The target is ribose 5-phosphate isomerase B: MASKIIAIACDHGGFGLKSTLVEELKKQGFDILDLGCNTTDSVDYPDYAYKLAQAIKDGQAERGIVVCGSGIGISIAVNRFPEVRCALIHDALGARMCREHNDANVIAFGDRMIGVATALDAMNVFLNTEFEGGRHARRVEKLSNPPV

The starting binder is an antibody Fv with heavy (HC) and light (LC) variable domains: VH: EVQLQESGPSLVKPSQTLSLTCSVTGDSINIRQLSWIRKFPGNKLEYMGYIRKKGDTYYHPSLKSRISITRDTSKNQHYLQLSSVTTEDTATYYCANLPLGYWGEGTLVTVSA VL: DIVLTQSPATLSVTPGDSVSLSCRASQSILLLLHWYQQKSHESPRLLIKYADTRESGIPSRFSGSGSGTDFTLSINSVETEDFGMYFCQQSDNDQWTFGGGTKLEIK

Structure prediction before any mutation:
Amino acid sequence: MASKIIAIACDHGGFGLKSTLVEELKKQGFDILDLGCNTTDSVDYPDYAYKLAQAIKDGQAERGIVVCGSGIGISIAVNRFPEVRCALIHDALGARMCREHNDANVIAFGDRMIGVATALDAMNVFLNTEFEGGRHARRVEKLSNPPV
Amino acid sequence: EVQLQESGPSLVKPSQTLSLTCSVTGDSINIRQLSWIRKFPGNKLEYMGYIRKKGDTYYHPSLKSRISITRDTSKNQHYLQLSSVTTEDTATYYCANLPLGYWGEGTLVTVSA
Amino acid sequence: DIVLTQSPATLSVTPGDSVSLSCRASQSILLLLHWYQQKSHESPRLLIKYADTRESGIPSRFSGSGSGTDFTLSINSVETEDFGMYFCQQSDNDQWTFGGGTKLEIK
């Protein structure tokens, strides 16, 4: 069973969307590990990405959501951790595919790139879609074990 | 929800092996990682090492030649062995569900002739 | 090896005072700094994780701040139950280290 704890983080460019997602998650009865940022003042997105990725690694949450202006930088940063499989997604289809095929445990949004209604739809699909397993499991295992 | 309890001798002689057991109880025994930490007289804390659910271990370099962390999953027990002890190994020993989890109550081990 | 230096070593205060405890890392640990409280004859208790995130059940008078190398634990209006040892701990690179501690004691 998936944990009811959702980790969430953003930089200043994602603060607005993060706040909306947090309110919706609370309405749905999730416990929120809000790792910041909680300011509109400029911050460095890798710091918050690494904070969330470390929380996943530490078992403080099983699933996470990251937000920045485009979603690109923060998704790159969290994916530096092999414990994280983050998908930058733009709609519910992306959310479904990243779950079914890639066992994504984190999704990324761009606050400037996605509309609020679309982000809420995608988040709900992410939270309610199971990994298919099968042939996808072997490929996912390779993601966790890159050559060094 | 998870309870950790250390057990073992409170007195060990120099040059012997210190052996401690951590018993894990609770509704869910989902120990992803179990760590050993010790607190010396004078309140200095030292992280000794861990064992993960997969069985892999990490040992602090200063202890690597003397430490062994093992487990018995059928008994929900984890074990610390520290060989060739000296009086400098006198400390309160804790097991913990790290990272950032629950700590046991700790057990004082005195190394004395 | 990452070294955490806590200061002051001892802080004597009266209940009701507001205090700040410092932890400085020998190299950047980003936001991966945690704060523990340990009272006499008790196990360490996690207060703040990831620099500024308060653990569930911890009173709001405790707060954390900082990033990189300089971190602060703040206690707003110290209560008698707050006296004891405070440790910072970092978890970067799977080699966990603790600071030397700050003793918070009654003046």
């Amino acid at each position: 069973m998936a944990s009811k704890i959702i980790a969430i983080a953003c930089d200043h460019g994602g603060f607005g969307l993060k706040s909306t997602l947090v309110e919706e998650l609370k309405k749905q009865g999730f416990d929120i590990l809000d790792l910041g940022c909680n300011t509109t003042d400029s911050v460095d997105y890798p710091d918050y990405a690494y904070k969330l990725a470390q929380a996943i690694k530490d078992g403080q949450a099983e699933r996470g959501i990251v937000v920045c202006g485009s979603g690109i930088g923060i998704s790159i940063a969290v994916n530096r951790f092999p414990e994280v499989r983050c998908a930058l997604i733009h709609d519910a289809l992306g959310a479904r595919m990243c779950r079914e095929h890639n066992d994504a445990n984190v999704i990324a949004f761009g606050d400037r790139m996605i509309g609020v209604a679309t982000a809420l739809d995608a988040m709900n699909v992410f939270l309610n879609t199971e990994f298919e397993g099968g042939r996808h499991a072997r490929r996912v295992e390779k993601l966790s074990n890159p050559p060094v | 929800e998870v309870q950790l309890q250390e057990s073992g001798p409170s007195l060990v002689k120099p040059s012997q092996t210190l052996s401690l057991t951590c018993s894990v109880t609770g509704d869910s025994i989902n120990i992803r990682q179990l760590s050993w930490i010790r607190k010396f007289p004078g309140n200095k804390l030292e992280y000794m090492g861990y064992i993960r659910k997969k069985g892999d271990t990490y040992y602090h370099p200063s202890l690597k030649s003397r430490i062994s962390i093992t487990r018995d999953t059928s008994k929900n027990q984890h074990y610390l062995q520290l060989s060739s002890v000296t009086t400098e190994d006198t400390a309160t020993y804790y097991c913990a569900n790290l990272p950032l989890g629950y700590w046991g109550e700790g057990t004082l081990v005195t190394v004395s002739a | 090896d990452i070294v955490l230096t806590q200061s002051p070593a001892t802080l004597s205060v009266t209940p009701g005072d507001s205090v700040s405890l410092s932890c400085r890392a020998s190299q950047s640990i980003l936001l991966l700094l945690h704060w523990y409280q340990q009272k006499s004859h008790e196990s360490p208790r996690l207060l703040i994780k990831y620099a500024d995130t308060r653990e569930s059940g911890i009173p709001s008078r405790f707060s954390g701040s900082g990033s990189g190398t300089d971190f602060t634990l703040s206690i707003n209006s110290v209560e008698t139950e707050d006296f004891g040892m405070y440790f910072c701990q970092q978890s970067d690179n799977d080699q966990w280290t603790f600071g030397g501690g700050t003793k918070l004691e009654i003046k």

The site comprises a helical face of the target, from D47 to D58, and the nearby loop residues L35 and Q60. Binder residues carry HC or LC and are numbered sequentially along each chain, while unprefixed residues belong to the target. All structures and binding effects are computed rather than measured. Each mutant is compared with the template, the best design up to that point.

Once HC K53→Y/P99→L is introduced, the binder is predicted to bind far more loosely. In the template, HC P99 in CDR-H3 packs against D58, whereas HC K53 in CDR-H2 has no lasting contact. The mutant cannot be placed reliably on the target. Losing the rigid proline may loosen CDR-H3, but this pair does not separate the two effects.

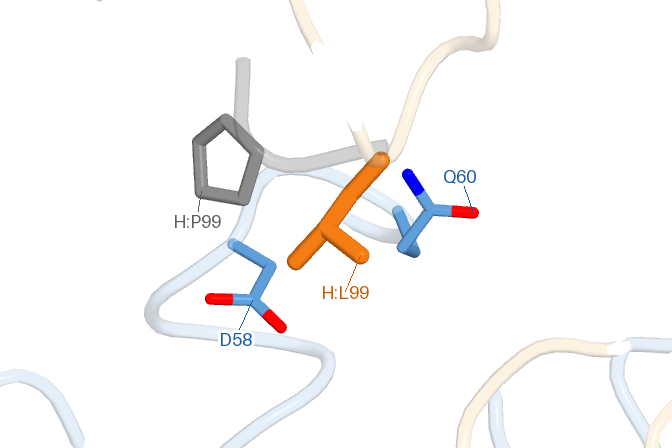
HC P99→L overlaid on the template pose near D58 and Q60, with the old side chain gray, the new one orange and target residues blue. The close-ups each come from a single predicted structure, whose polar contacts are dashed; the discussion ignores those that don't recur across predictions.

Following HC I31→K, predicted binding is reduced. Neither isoleucine nor lysine at this CDR-H1 position engages the target consistently, so the contacts do not explain the loss.

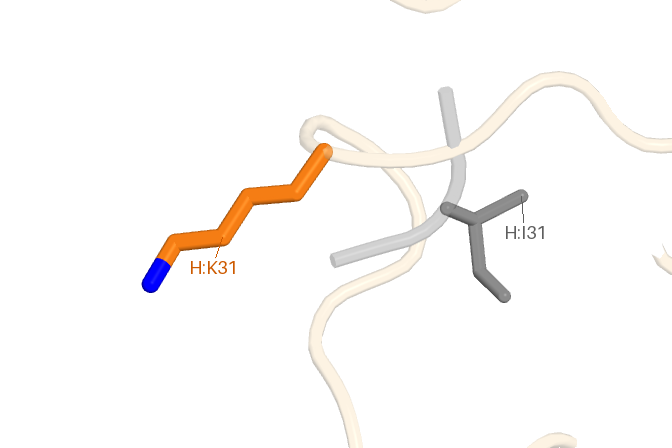
HC I31→K, with the template overlaid on the new pose and no target residue close enough to draw.

HC K53→Y alone, compared with the template, produces looser modelled binding. The tyrosine, like the lysine, makes no stable contact, leaving the cause unclear. The decline is smaller than with HC K53→Y/P99→L, which suggests that replacing the proline adds a cost of its own.

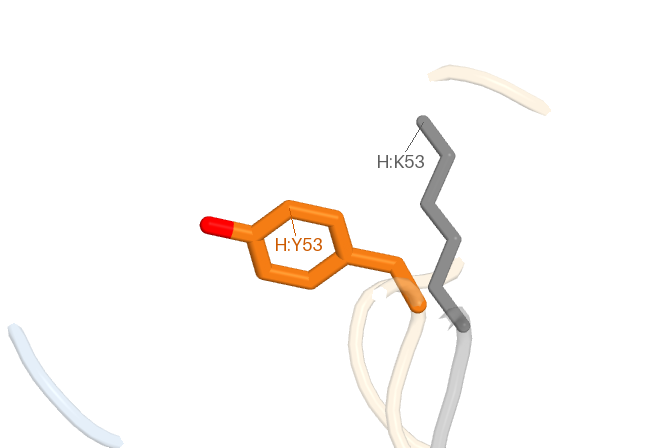
HC K53→Y, with no target residue close enough to draw.

Introduced into the binder, LC L32→V/Y50→H gives a predicted affinity that is severely compromised. LC L32 in CDR-L1 originally packs against Q54. LC Y50 in CDR-L2 lies against K51, Q54, A55 and Q60, hydrogen bonds to D58 and makes a backbone hydrogen bond with K51. No dependable pose emerges for the mutant. Both replacements are shorter and may leave the helix poorly covered, although neither can be blamed individually.

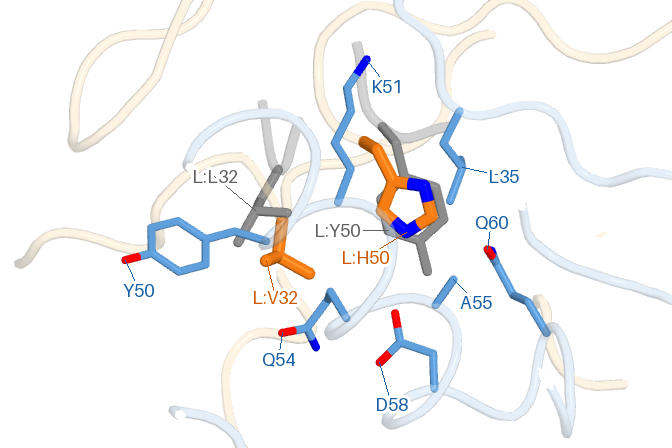
LC L32→V/Y50→H with target L35, Y50, K51, Q54, A55, D58 and Q60.

In the mutant combining HC R32→K with LC Y50→H/D52→G, the computed hold on the target is much weaker. In the template, HC R32 hydrogen bonds to the backbone of K57, and LC D52 forms a salt bridge with K51 beside LC Y50. The mutant's placement is uncertain. Glycine cannot pair with lysine, and histidine lacks the reach of tyrosine, so several interactions are plausibly weakened at once.

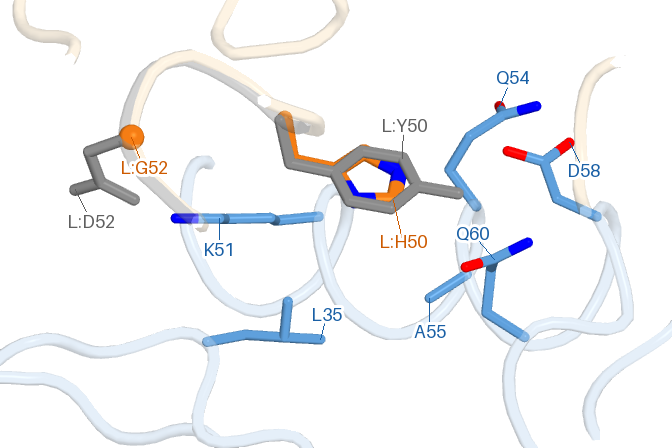
LC Y50→H/D52→G overlaid on the template pose, with L35, K51, Q54, A55, D58 and Q60.

HC I31→K with LC L30→Y likely binds more tightly in the prediction and becomes the template. HC K31 again makes no stable contact, and the packing of HC P99 against D58 is lost. LC Y30 in CDR-L1 packs against target Y50, as the leucine did. Because HC I31→K alone is unfavorable, the gain points to LC Y30, whose aromatic ring may offer a broader surface to the target's tyrosine.

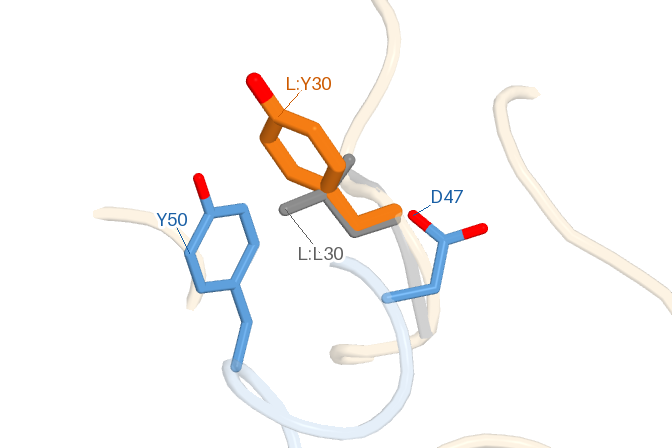
LC L30→Y with target D47 and Y50.

With LC Y50→I in place, the binder is expected to bind much more loosely. The tyrosine in this template contacts L35 as well as K51, Q54, A55, D58 and Q60, and this single mutation leaves no credible pose. Isoleucine is hydrophobic but has neither a flat ring nor a hydroxyl, so hydrophobicity alone appears insufficient here.

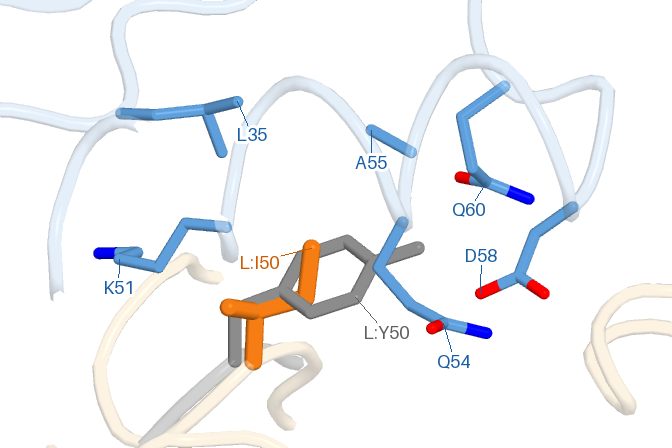
LC Y50→I overlaid on the template pose, with L35, K51, Q54, A55, D58 and Q60.

After HC Q33→F, predicted binding is enhanced, and the mutation is carried forward. The glutamine in CDR-H1 has no persistent contact, while the phenylalanine just grazes K57. A ring can cover the aliphatic stretch of a lysine side chain, which may help, although so light a contact is only a partial explanation.

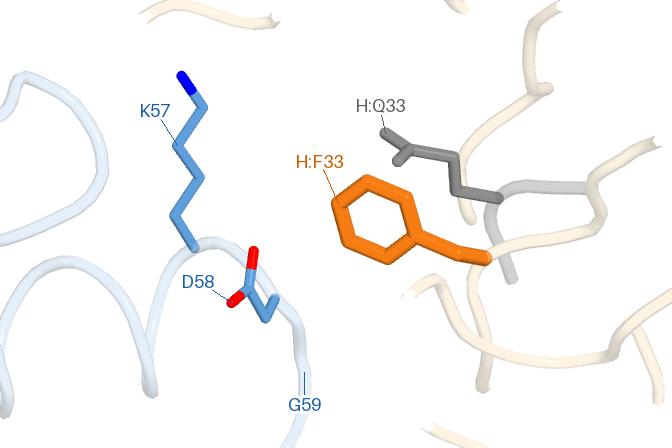
HC Q33→F with K57, D58 and G59.

HC F33→N/L100→T with LC D52→Q produces far looser modelled binding than the template. Beforehand, HC F33 brushes K57, HC L100 in CDR-H3 lightly touches D58 and Q60, and LC D52 pairs with K51. Afterward, the complex has no well-defined arrangement. Two hydrophobic side chains become small and polar, and a neutral amide replaces the salt-bridging carboxylate. Any of these changes could contribute.

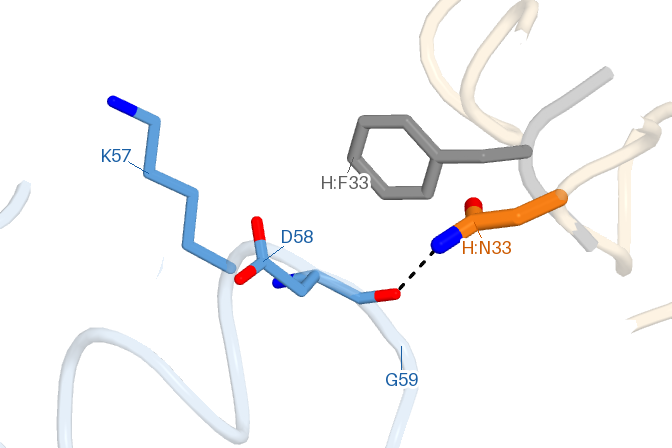
HC F33→N with K57, D58 and G59.

Combining HC L98→T/L100→D with LC Y50→W gives a computed affinity that is sharply compromised. HC T98 loses the leucine's marginal contact with D58, and HC D100 trades light contacts with D58 and Q60 for a hydrogen bond to Q60. LC W50 packs against L33, L35, K51, A55 and Q60 and hydrogen bonds to Q54, but lacks the tyrosine's bonds to K51 and D58.

Elsewhere, the HC P99 backbone gains a hydrogen bond to Q60 and LC S91 gains one to Q54, while LC K49 loses its bond to Q60 and LC T53 its packing on L35. The new bonds evidently do not compensate. The bulkier indole may shift the interface, and HC D100 may bring unwelcome negative charge near D58, but the effects are not separable.

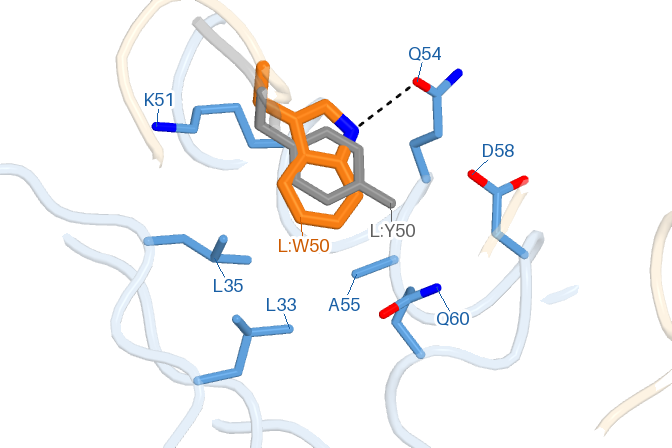
LC Y50→W with L33, L35, K51, Q54, A55, D58 and Q60.

In the LC L32→P mutant, the predicted hold on the target is far weaker. The leucine packs against Q54, whereas the proline mutant settles into no reliable pose. Proline shortens the side chain and restricts the backbone, so it may both remove this packing and distort the loop carrying LC Y30 and LC L31.

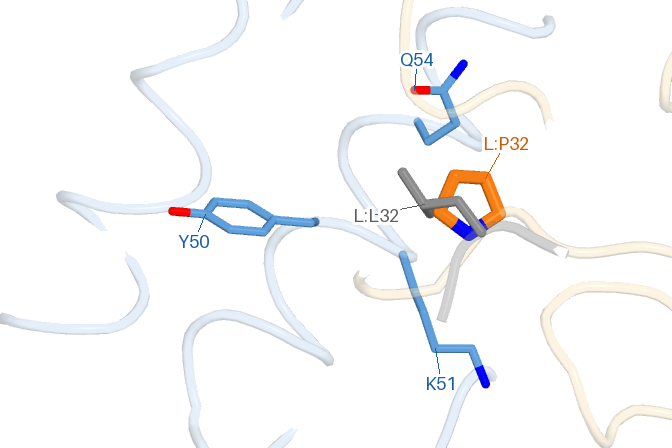
LC L32→P overlaid on the template pose, with target Y50, K51 and Q54.

HC K53→Y with LC A51→N/W96→Y is predicted to bind more tightly, and all three mutations enter the template. None of the original residues has a lasting contact, nor do HC Y53 and LC N51. LC Y96 in CDR-L3, however, hydrogen bonds to D58. In addition, HC L100 gains a backbone hydrogen bond to Q60, LC L32 now packs against K51 and LC S91 against Q54, while LC T53 loses its packing on L35. A tyrosine hydroxyl suits the D58 carboxylate, and HC K53→Y alone was unfavorable in the starting design. LC Y96 is therefore a plausible contributor, though no mutant isolates it.

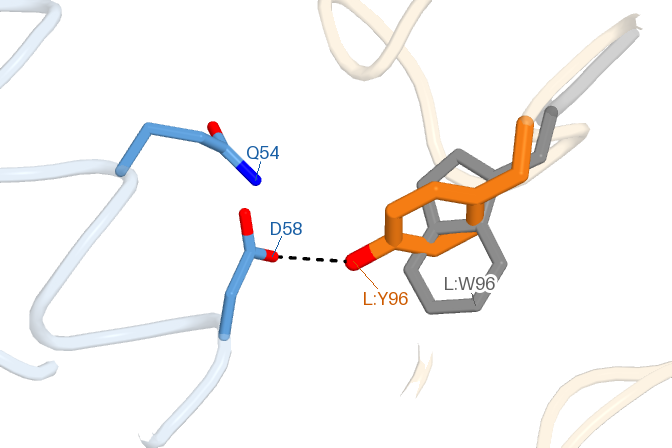
LC W96→Y with Q54 and D58.

Once LC Y30→W/Y50→T/T53→N is introduced, the binder is expected to bind far more loosely. In the template, LC Y30 packs against target Y50, LC Y50 spans the helix, and LC T53 skims L33, D34, L35 and K51. The mutant has no trustworthy pose. Threonine keeps a hydroxyl at LC position 50 but is probably too short to reproduce the tyrosine's contacts, consistent with the isoleucine result. The effects of the other two mutations remain unresolved.

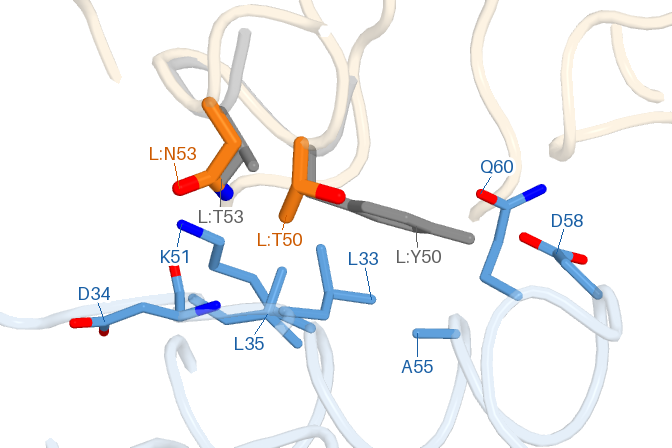
LC Y50→T/T53→N overlaid on the template pose, with L33, D34, L35, K51, A55, D58 and Q60.

Following LC L31→E/K49→Y, predicted binding is greatly reduced. LC L31 ordinarily packs against D47, Y48 and K51, and the framework residue LC K49 hydrogen bonds to Q60. The mutant cannot be positioned with confidence. Glutamate would put a negative charge into a packed patch beside D47, and tyrosine may not fit the lysine's bond to Q60, but their shares are unknown.

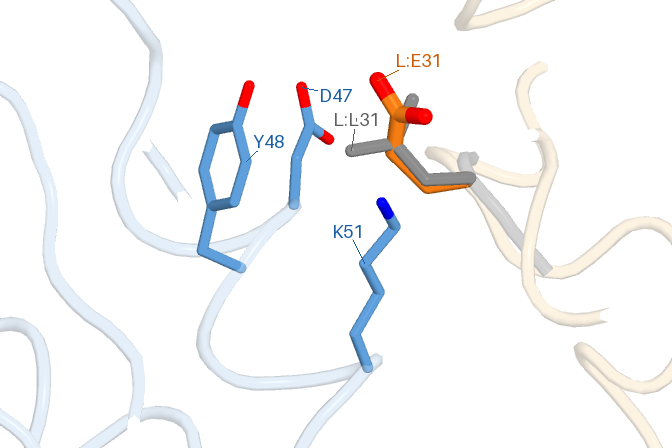
LC L31→E with D47, Y48 and K51.

The best design overall carries HC I31→K/Q33→F/K53→Y and LC L30→Y/A51→N/W96→Y: VH: EVQLQESGPSLVKPSQTLSLTCSVTGDSINKRFLSWIRKFPGNKLEYMGYIRYKGDTYYHPSLKSRISITRDTSKNQHYLQLSSVTTEDTATYYCANLPLGYWGEGTLVTVSA VL: DIVLTQSPATLSVTPGDSVSLSCRASQSIYLLLHWYQQKSHESPRLLIKYNDTRESGIPSRFSGSGSGTDFTLSINSVETEDFGMYFCQQSDNDQYTFGGGTKLEIK

Its predicted binding is far stronger than that of the starting design, and its interface is modelled with confidence. HC F33 now packs against K57 and D58, HC L98 against G59, and HC L100 against D58. HC R52, initially close to the like charge of K57, forms a salt bridge with E83.

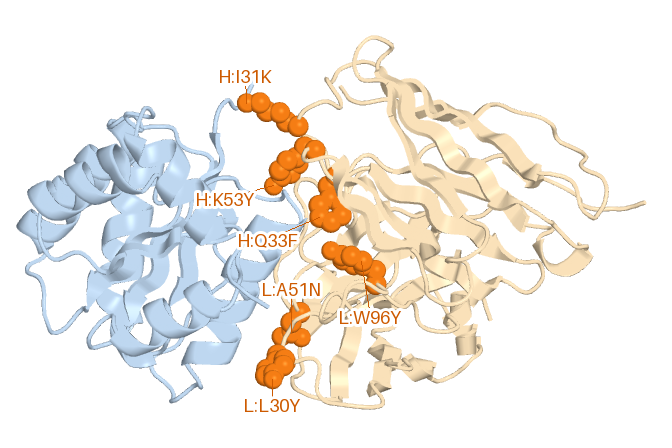
The final complex, with the target pale blue, the binder pale orange and side chains that differ from the start shown as orange spheres.

The predictions favor a binder that covers the helical face with aromatic and aliphatic side chains and matches its exposed charges. Tyrosine at LC position 50 is central, combining broad packing with hydrogen bonds to K51 and D58, and every mutant that replaces it fares far worse. Single mutations also support leucine over proline at LC 32 and phenylalanine over glutamine at HC 33. Tyrosine at LC 30 appears to suit target Y50.

With less direct evidence, the models favor leucines at LC 31, HC 98 and HC 100, and a tyrosine at LC 96 directed at D58. They also retain LC D52 and LC D94 opposite K51 and K57, LC K49 at Q60, and HC R52 at E83. Changes to avoid are proline at LC 32, loss of the LC Y50 ring and hydroxyl and, more tentatively, replacement of HC P99 or acidic residues facing D47 and D58.